Client: My target is a nucleotidyltransferase domain-containing protein from an Actinomycetes bacterium, possibly just one domain of it.

Target: MEIAFGPVPLLKAAFEHISGVEAAAIFGSWAHRTLGRPGAPPADIDVLVVGTPDPAQIYDACSRVGATLRRQVNPTILTSHEWNQRTPFLDEVRRGGLLAIAGNLDEDSKE

Starting minibinder: PANHSPYDGMNFFLRMLRFLQNGRFNPKIREREFRRKKEAFEEIVREASLDDLELYLRLLKRNVPPSEYAEEIREVLEEAIERKRRRQ

Predicted structure:
């Protein structure tokens, strides 16, 4: 009944008990809004999950949260080794902005 | 500075993943949408780096259930990877 819950608190609670999740964040949707595209809000929520979790547990958690939010929640699971690679794709994910759910994906704390 | 941009392979690949994960609705509309997305994806992979293509393939295999559409995209990626490796 907590209508004020957004996707971050719900996903944090849903992932809290899944072993193997080293870090997680929402991404992707901010790029859409940054482009200033008029119209409905993004229908889907893209979630990055880093670690070695059982994919079935992640999909089940995302499905439950998606039902609550009436939005599809789309996980993308990477290993820690993959997330630490320096590829154009991952660099763009980092630059597009992340909403932290669990762990620490942010290496831009230097000043 | 450019206020960019329909990117770029990252954004398109993620939209393709989302499409493949979503088993929605009318099969004729889904087939038509897939064919458009596949054609655009084929252009995207020509420009993508080998490191990205290999990552895309791993992500596709890990994050998308098997389907005929997923197989077609896997083949596009494998062919693109092979082409880039042969140029070396």
């Amino acid at each position: 009944m907590e209508i004020a819950f957004g996707p971050v608190p719900l996903l944090k609670a849903a992932f809290e008990h899944i072993s193997g999740v080293e870090a997680a964040a929402i991404f992707g949707s901010w790029a859409h809004r940054t482009l200033g595209r008029p119209g409905a809000p993004p229908a889907d929520i893209d979630v990055l999950v880093v670690g070695t979790p059982d994919p079935a547990q992640i999909y089940d958690a995302c499905s439950r949260v998606g039902a609550t939010l009436r939005r599809q929640v789309n996980p993308t699971i990477l290993t820690s080794h993959e997330w630490n690679q320096r590829t154009p794709f991952l660099d763009e994910v980092r630059r597009g902005g992340l909403l932290a759910i669990a762990g620490n994906l942010d290496e831009d704390s230097k000043e | 500075p450019a206020n960019h941009s329909p990117y770029d392979g990252m954004n398109f690949f993620l939209r393709m993943l989302r499409f493949l994960q979503n088993g929605r609705f009318n099969p004729k509309i889904r087939e038509r949408e897939f064919r458009r997305k596949k054609e655009a994806f084929e252009e995207i992979v020509r420009e993508a780096s080998l490191d990205d293509l290999e990552l895309y393939l791993r992500l596709l295999k890990r994050n998308v259930p098997p389907s005929e559409y997923a197989e077609e995209i896997r083949e596009v990626l494998e062919e693109a990877i092979e082409r880039k490796r042969r140029r070396q």

What is the site like?

Consultant: It spans target strand residues Asp46 and Asn74 to Leu78, helical residues including Tyr59, Glu82, Pro88, Phe89 and Glu92, and loop residues such as Phe27 and Thr87. The binder faces it with helices 1 and 3. All structures and binding effects here are computed, not measured.

Client: What does N3Q+S5Y do, in the binder's opening loop?

Consultant: It is predicted to improve binding and becomes the best design so far. Position 3 has no steady contact either way, and the new Tyr5 only grazes the target's Glu92 and Arg95, so the contacts explain little.

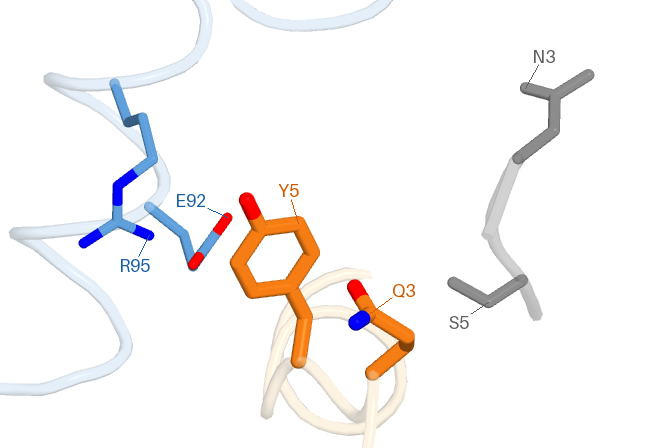
S5Y and N3Q with target Glu92 and Arg95, the old binder overlaid on the new pose: old side chains gray, new orange, target residues blue. Throughout, dashed lines are the polar contacts of just the one model drawn; some don't hold up in repeat predictions, and the text doesn't count them.

Client: And M10Y+Y56K+N63Q, across helices 1 and 3?

Consultant: Predicted affinity decreases. The binder's Tyr10 keeps methionine's partners and Gln63 adds hydrogen bonds, but the pose shifts and Lys56 hardly reaches target Phe89. Losing tyrosine's packing against that ring may contribute.

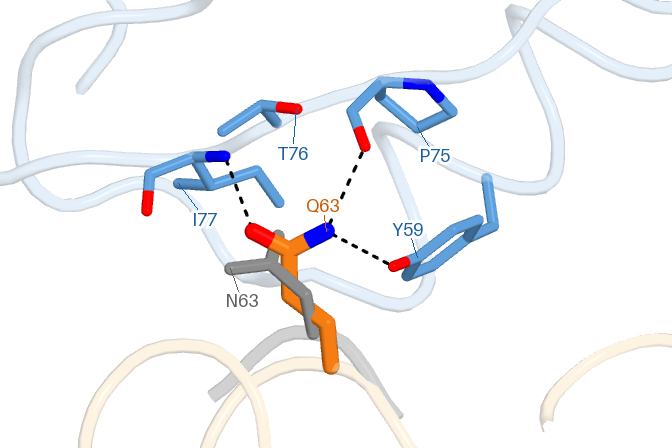
N63Q with target Tyr59, Pro75, Thr76 and Ile77.

Client: What about M10A+L55M+N63H?

Consultant: This is expected to help, and is now the best design so far. The binder's smaller Ala10 gives up target Val93, but its backbone hydrogen-bonds to Glu92. In helix 3, Met55 keeps target Glu82 and Phe89 while losing Leu90, and His63 preserves the bond to target Ile77's backbone. No single change can be credited.

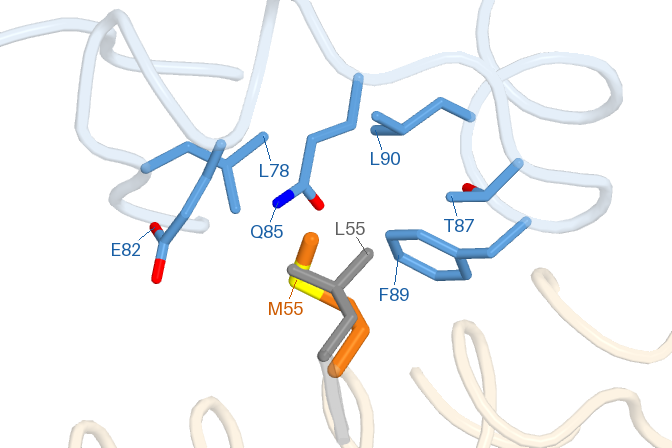
L55M with target Leu78, Glu82, Phe89 and Leu90.

Client: How does D8N+M55L+R62A compare?

Consultant: It is predicted to be strongly deleterious. Binder loop residue Asn8 removes a like-charge pairing with target Glu92, and Leu55 regains target Leu90. However, Ala62 in helix 3 loses arginine's salt bridge to target Glu82 and its packing and hydrogen bond with Ile77, probably the main cost.

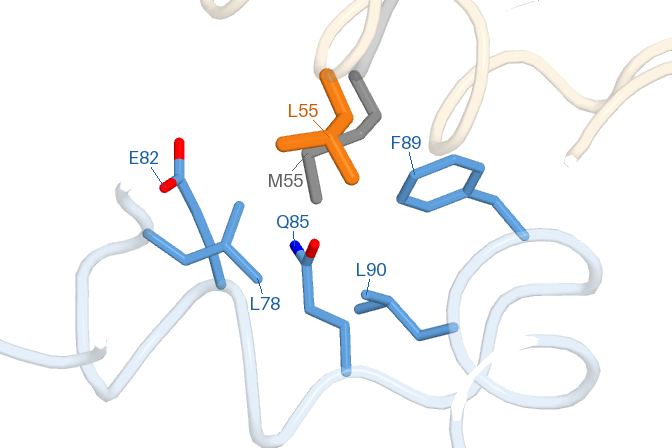
M55L with target Leu78, Glu82, Phe89 and Leu90.

Client: And R18L+R58K+H63T?

Consultant: The variant is far less likely to bind, by the model, and has no reliable pose. Previously, the binder's Arg18 in helix 1 lay against target Asn74, while Arg58 and His63 in helix 3 bonded to target Glu82 and Ile77. Any of these could matter.

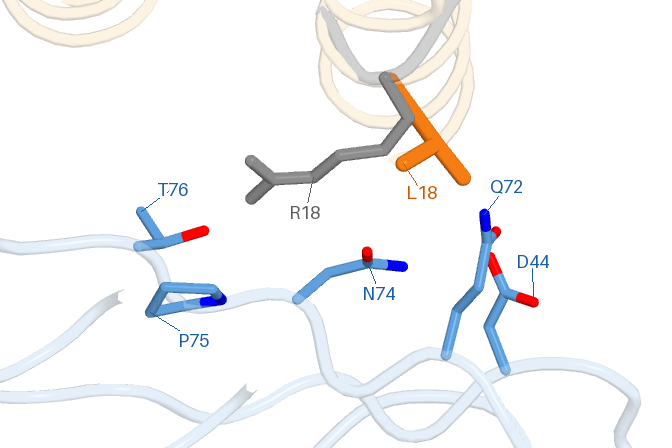
R18L overlaid on the earlier pose, with target Asp44, Asn74 and Thr76.

Client: What happens with Y7E+R18K?

Consultant: It is expected to hurt. The binder's Lys18 keeps target Asn74 and adds salt bridges to Asp44 and Asp46, while loop position 7 has no steady contact before or after. The contacts don't explain the decline.

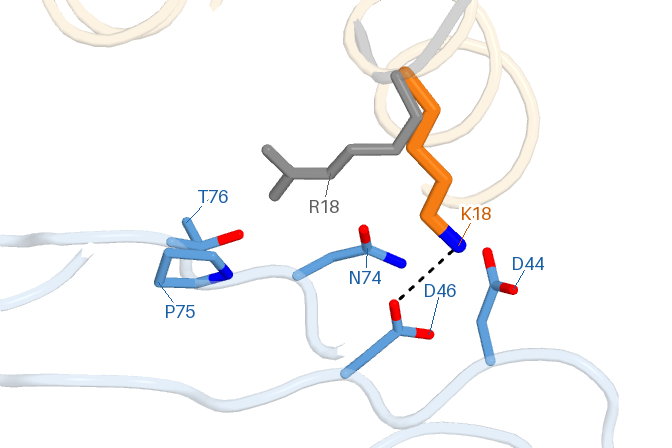
R18K with target Asp44, Asp46 and Asn74.

Client: How about Q21M+S49P+D52N?

Consultant: Predicted affinity decreases sharply. The binder's Pro49, in the loop before helix 3, rests on target Pro88, which serine only brushed. But Met21 in helix 1 cannot keep glutamine's hydrogen bond to target Tyr59, and Asn52 in helix 3 loses aspartate's to target Thr87. Those polar losses plausibly outweigh the packing.

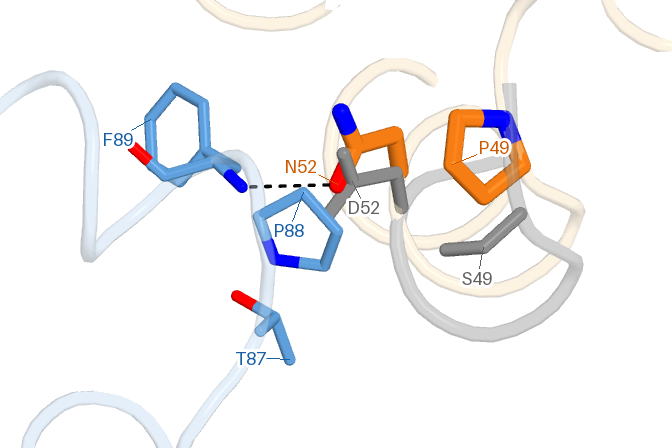
D52N and S49P with target Thr87, Pro88 and Phe89.

Client: And R18V+R62E?

Consultant: This is predicted to impair binding severely, with no dependable pose. Valine shortens the binder side chain that reached target Asn74. Glu62 would put a negative charge beside target Glu82, where arginine formed a salt bridge, so repulsion is a reasonable suspect.

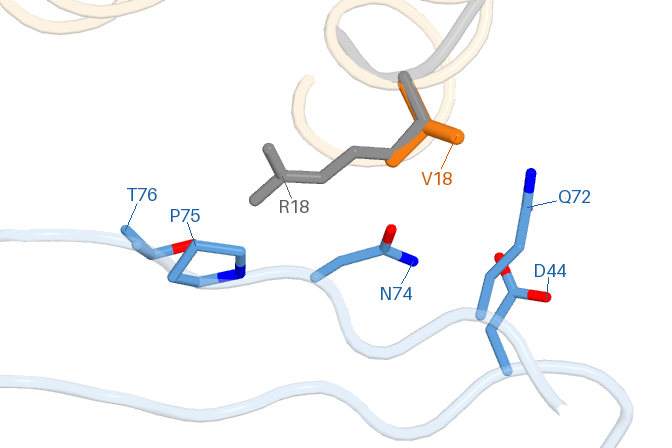
R18V overlaid on the earlier pose, with target Asp44, Asn74 and Thr76.

Client: What does Q21N+S49P+D51E do?

Consultant: Predicted affinity increases, making this the best design so far. The binder's Asn21 retains the hydrogen bond to target Tyr59, and Glu51 in helix 3 stays against target Thr87. Pro49 adds packing with target Pro88, and His63 with target Tyr59, though Ala10 loses its backbone bond. Since Pro49 appears here too, Q21M or D52N more likely explains that earlier setback.

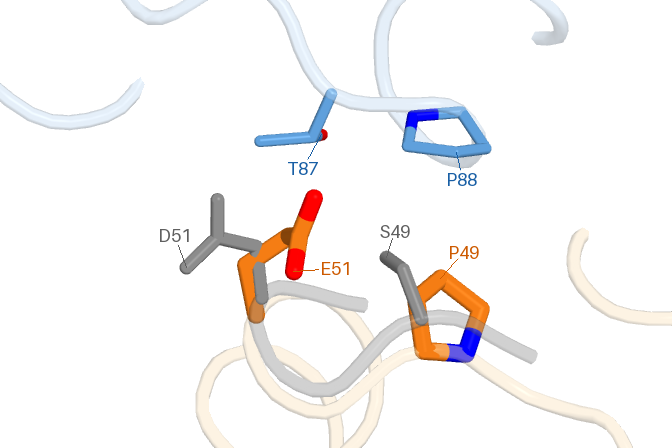
D51E and S49P with target Thr87 and Pro88.

Client: What about Y7E+L17N+K37N?

Consultant: It is expected to hurt badly, leaving no trustworthy pose. The binder's Tyr7 only skimmed target Pro88, and neither Leu17 in helix 1 nor Lys37 in helix 2 made steady contact. The interface offers little explanation; perhaps a polar residue replacing leucine unsettles the binder's fold.

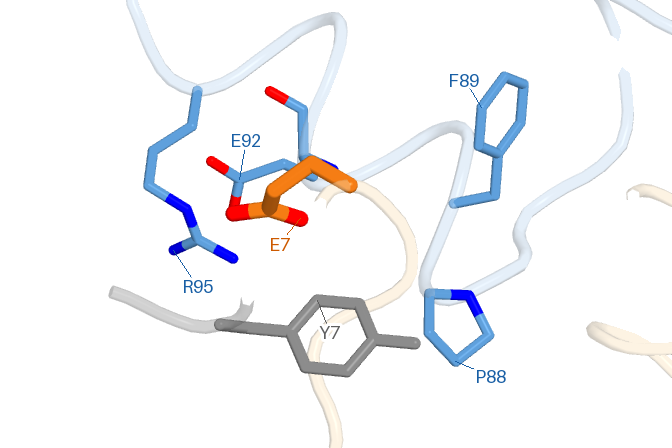
Y7E overlaid on the earlier pose, with target Pro88, Phe89 and Glu92.

Client: And N21D+H63N+E79R?

Consultant: By the model, it is much less likely to bind. The binder's Asp21 loses the hydrogen bond to target Tyr59. Asn63 bonds to that tyrosine through its backbone but lacks histidine's packing on it, and position 79 in helix 4 stays out of contact. Binder Met55 and Leu59 also lose some packing, suggesting a looser fit.

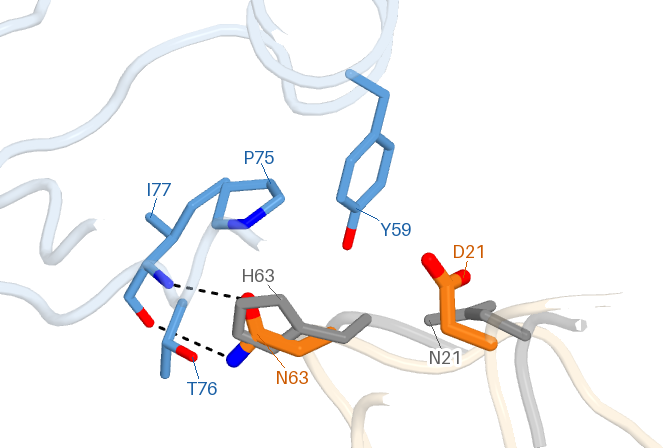
H63N and N21D with target Tyr59, Thr76 and Ile77.

Client: How does L14K+E51F+D52V fare?

Consultant: Predicted affinity decreases steeply, and no pose is convincing. The binder's Leu14 in helix 1 nestled against target Phe27, Thr76 and Phe89, a largely nonpolar spot ill-suited to lysine's charge. Phe51 adds bulk beside target Thr87, and valine cannot make the side-chain hydrogen bonds of binder Asp52.

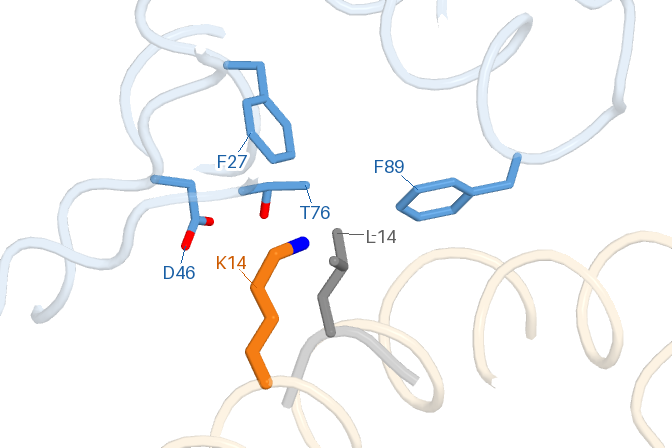
L14K with target Phe27, Thr76 and Phe89.

Client: What about R18Y+E51I?

Consultant: The pair is predicted to be neutral, so it is not kept. The binder's Tyr18 stays on target Asn74 and adds a hydrogen bond to Thr76, Ile51 still meets target Thr87, and binder Arg15 gains a salt bridge to target Asp46. Neither changed position seems to need its charge, unless the effects cancel.

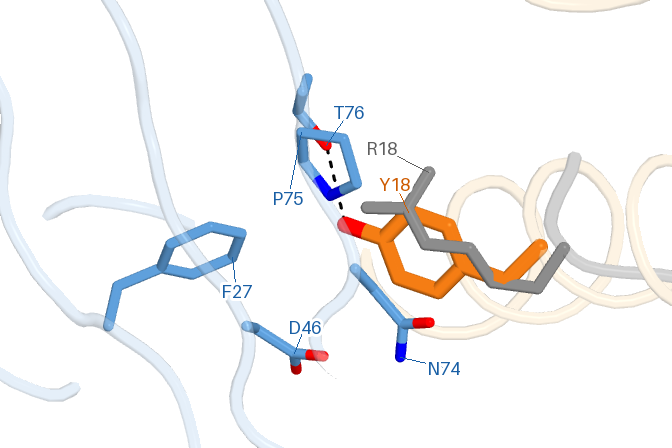
R18Y with target Asp46, Asn74 and Thr76.

Client: And E51G+D52S+L59Y, all in helix 3?

Consultant: These are predicted to impair binding greatly, with no credible pose. Glycine removes the side chain resting on target Thr87, and serine may be too short to replace binder Asp52. Tyrosine could crowd the space binder Leu59 filled among target Thr76, Leu78 and Phe89.

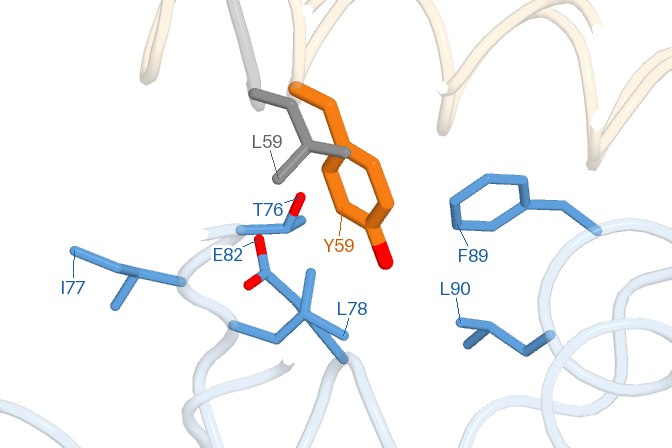
L59Y with target Thr76, Leu78 and Phe89.

Client: What does A10G+R18M+E51K do?

Consultant: Expect it to hurt considerably, as the model settles on no pose. Gly10 drops the methyl touching target Phe89 and Glu92 and may loosen helix 1. Met18 removes a polar tip near target Asn74, and Lys51 reverses the charge beside target Thr87. Their effects cannot be separated.

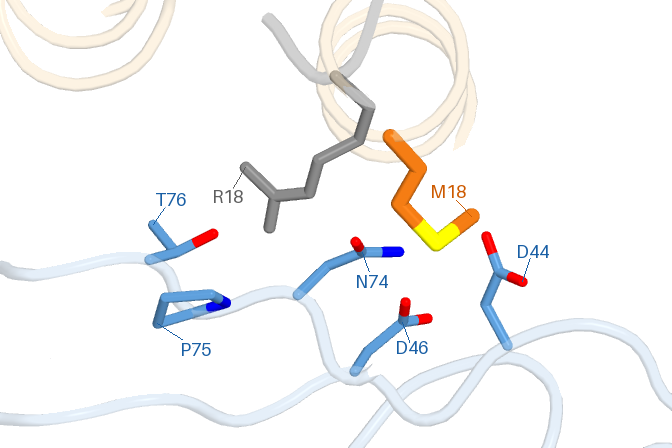
R18M with target Asp44, Asp46 and Asn74.

Client: And N21L+D52E+Y56F?

Consultant: The combination is predicted to be highly deleterious. The binder's Phe56 still meets target Phe89, but Leu21 merely packs against target Tyr59, and the longer Glu52 loses the hydrogen bond to target Thr87. Keeping the negative charge is apparently not enough when both bonds go.

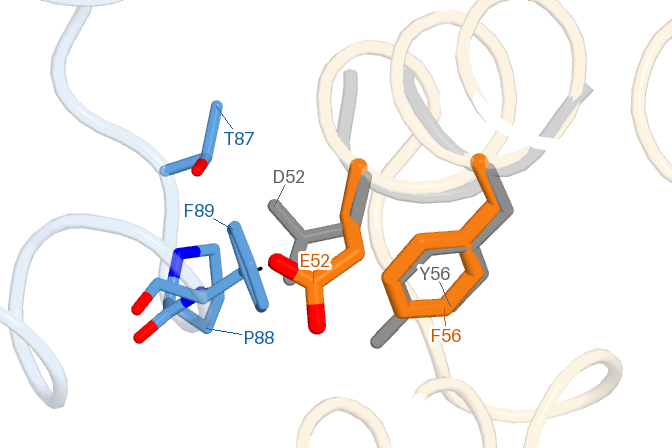
D52E and Y56F with target Thr87, Pro88 and Phe89.

Client: Which design is best overall?

Consultant: The one carrying N3Q+S5Y+M10A+Q21N+S49P+D51E+L55M+N63H. Its interface is confidently modelled, and it is far more likely to bind than the start, by the model.

Final design: PAQHYPYDGANFFLRMLRFLNNGRFNPKIREREFRRKKEAFEEIVREAPLEDLEMYLRLLKRHVPPSEYAEEIREVLEEAIERKRRRQ

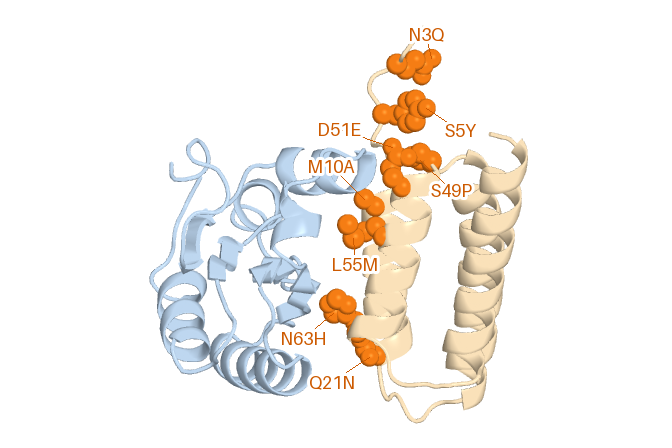
The final complex, with the target pale blue, the binder pale orange and side chains differing from the start as orange spheres.

Client: So what does this target want from a binder?

Consultant: The predictions favor surrounding target Phe89 with nonpolar and aromatic side chains: the binder's Ala10, Leu14, Met55, Tyr56 and Leu59, with Pro49 against neighboring target Pro88. They also favor well-placed polar partners. Binder Asp52 bonds to target Thr87 and Phe89's backbone, Arg58 and Arg62 pair with target Glu82, Arg62 and His63 bond to target Ile77's backbone, and an amide at binder position 21 reaches target Tyr59.

Binder position 18 accepts arginine or tyrosine, and position 51 accepts aspartate, glutamate or isoleucine. The predictions argue against replacing binder Asp52 or Arg62, putting charge into the nonpolar patch, or using aliphatic side chains at binder positions 18 and 21. Each of these lessons is an inference from changes made in combination.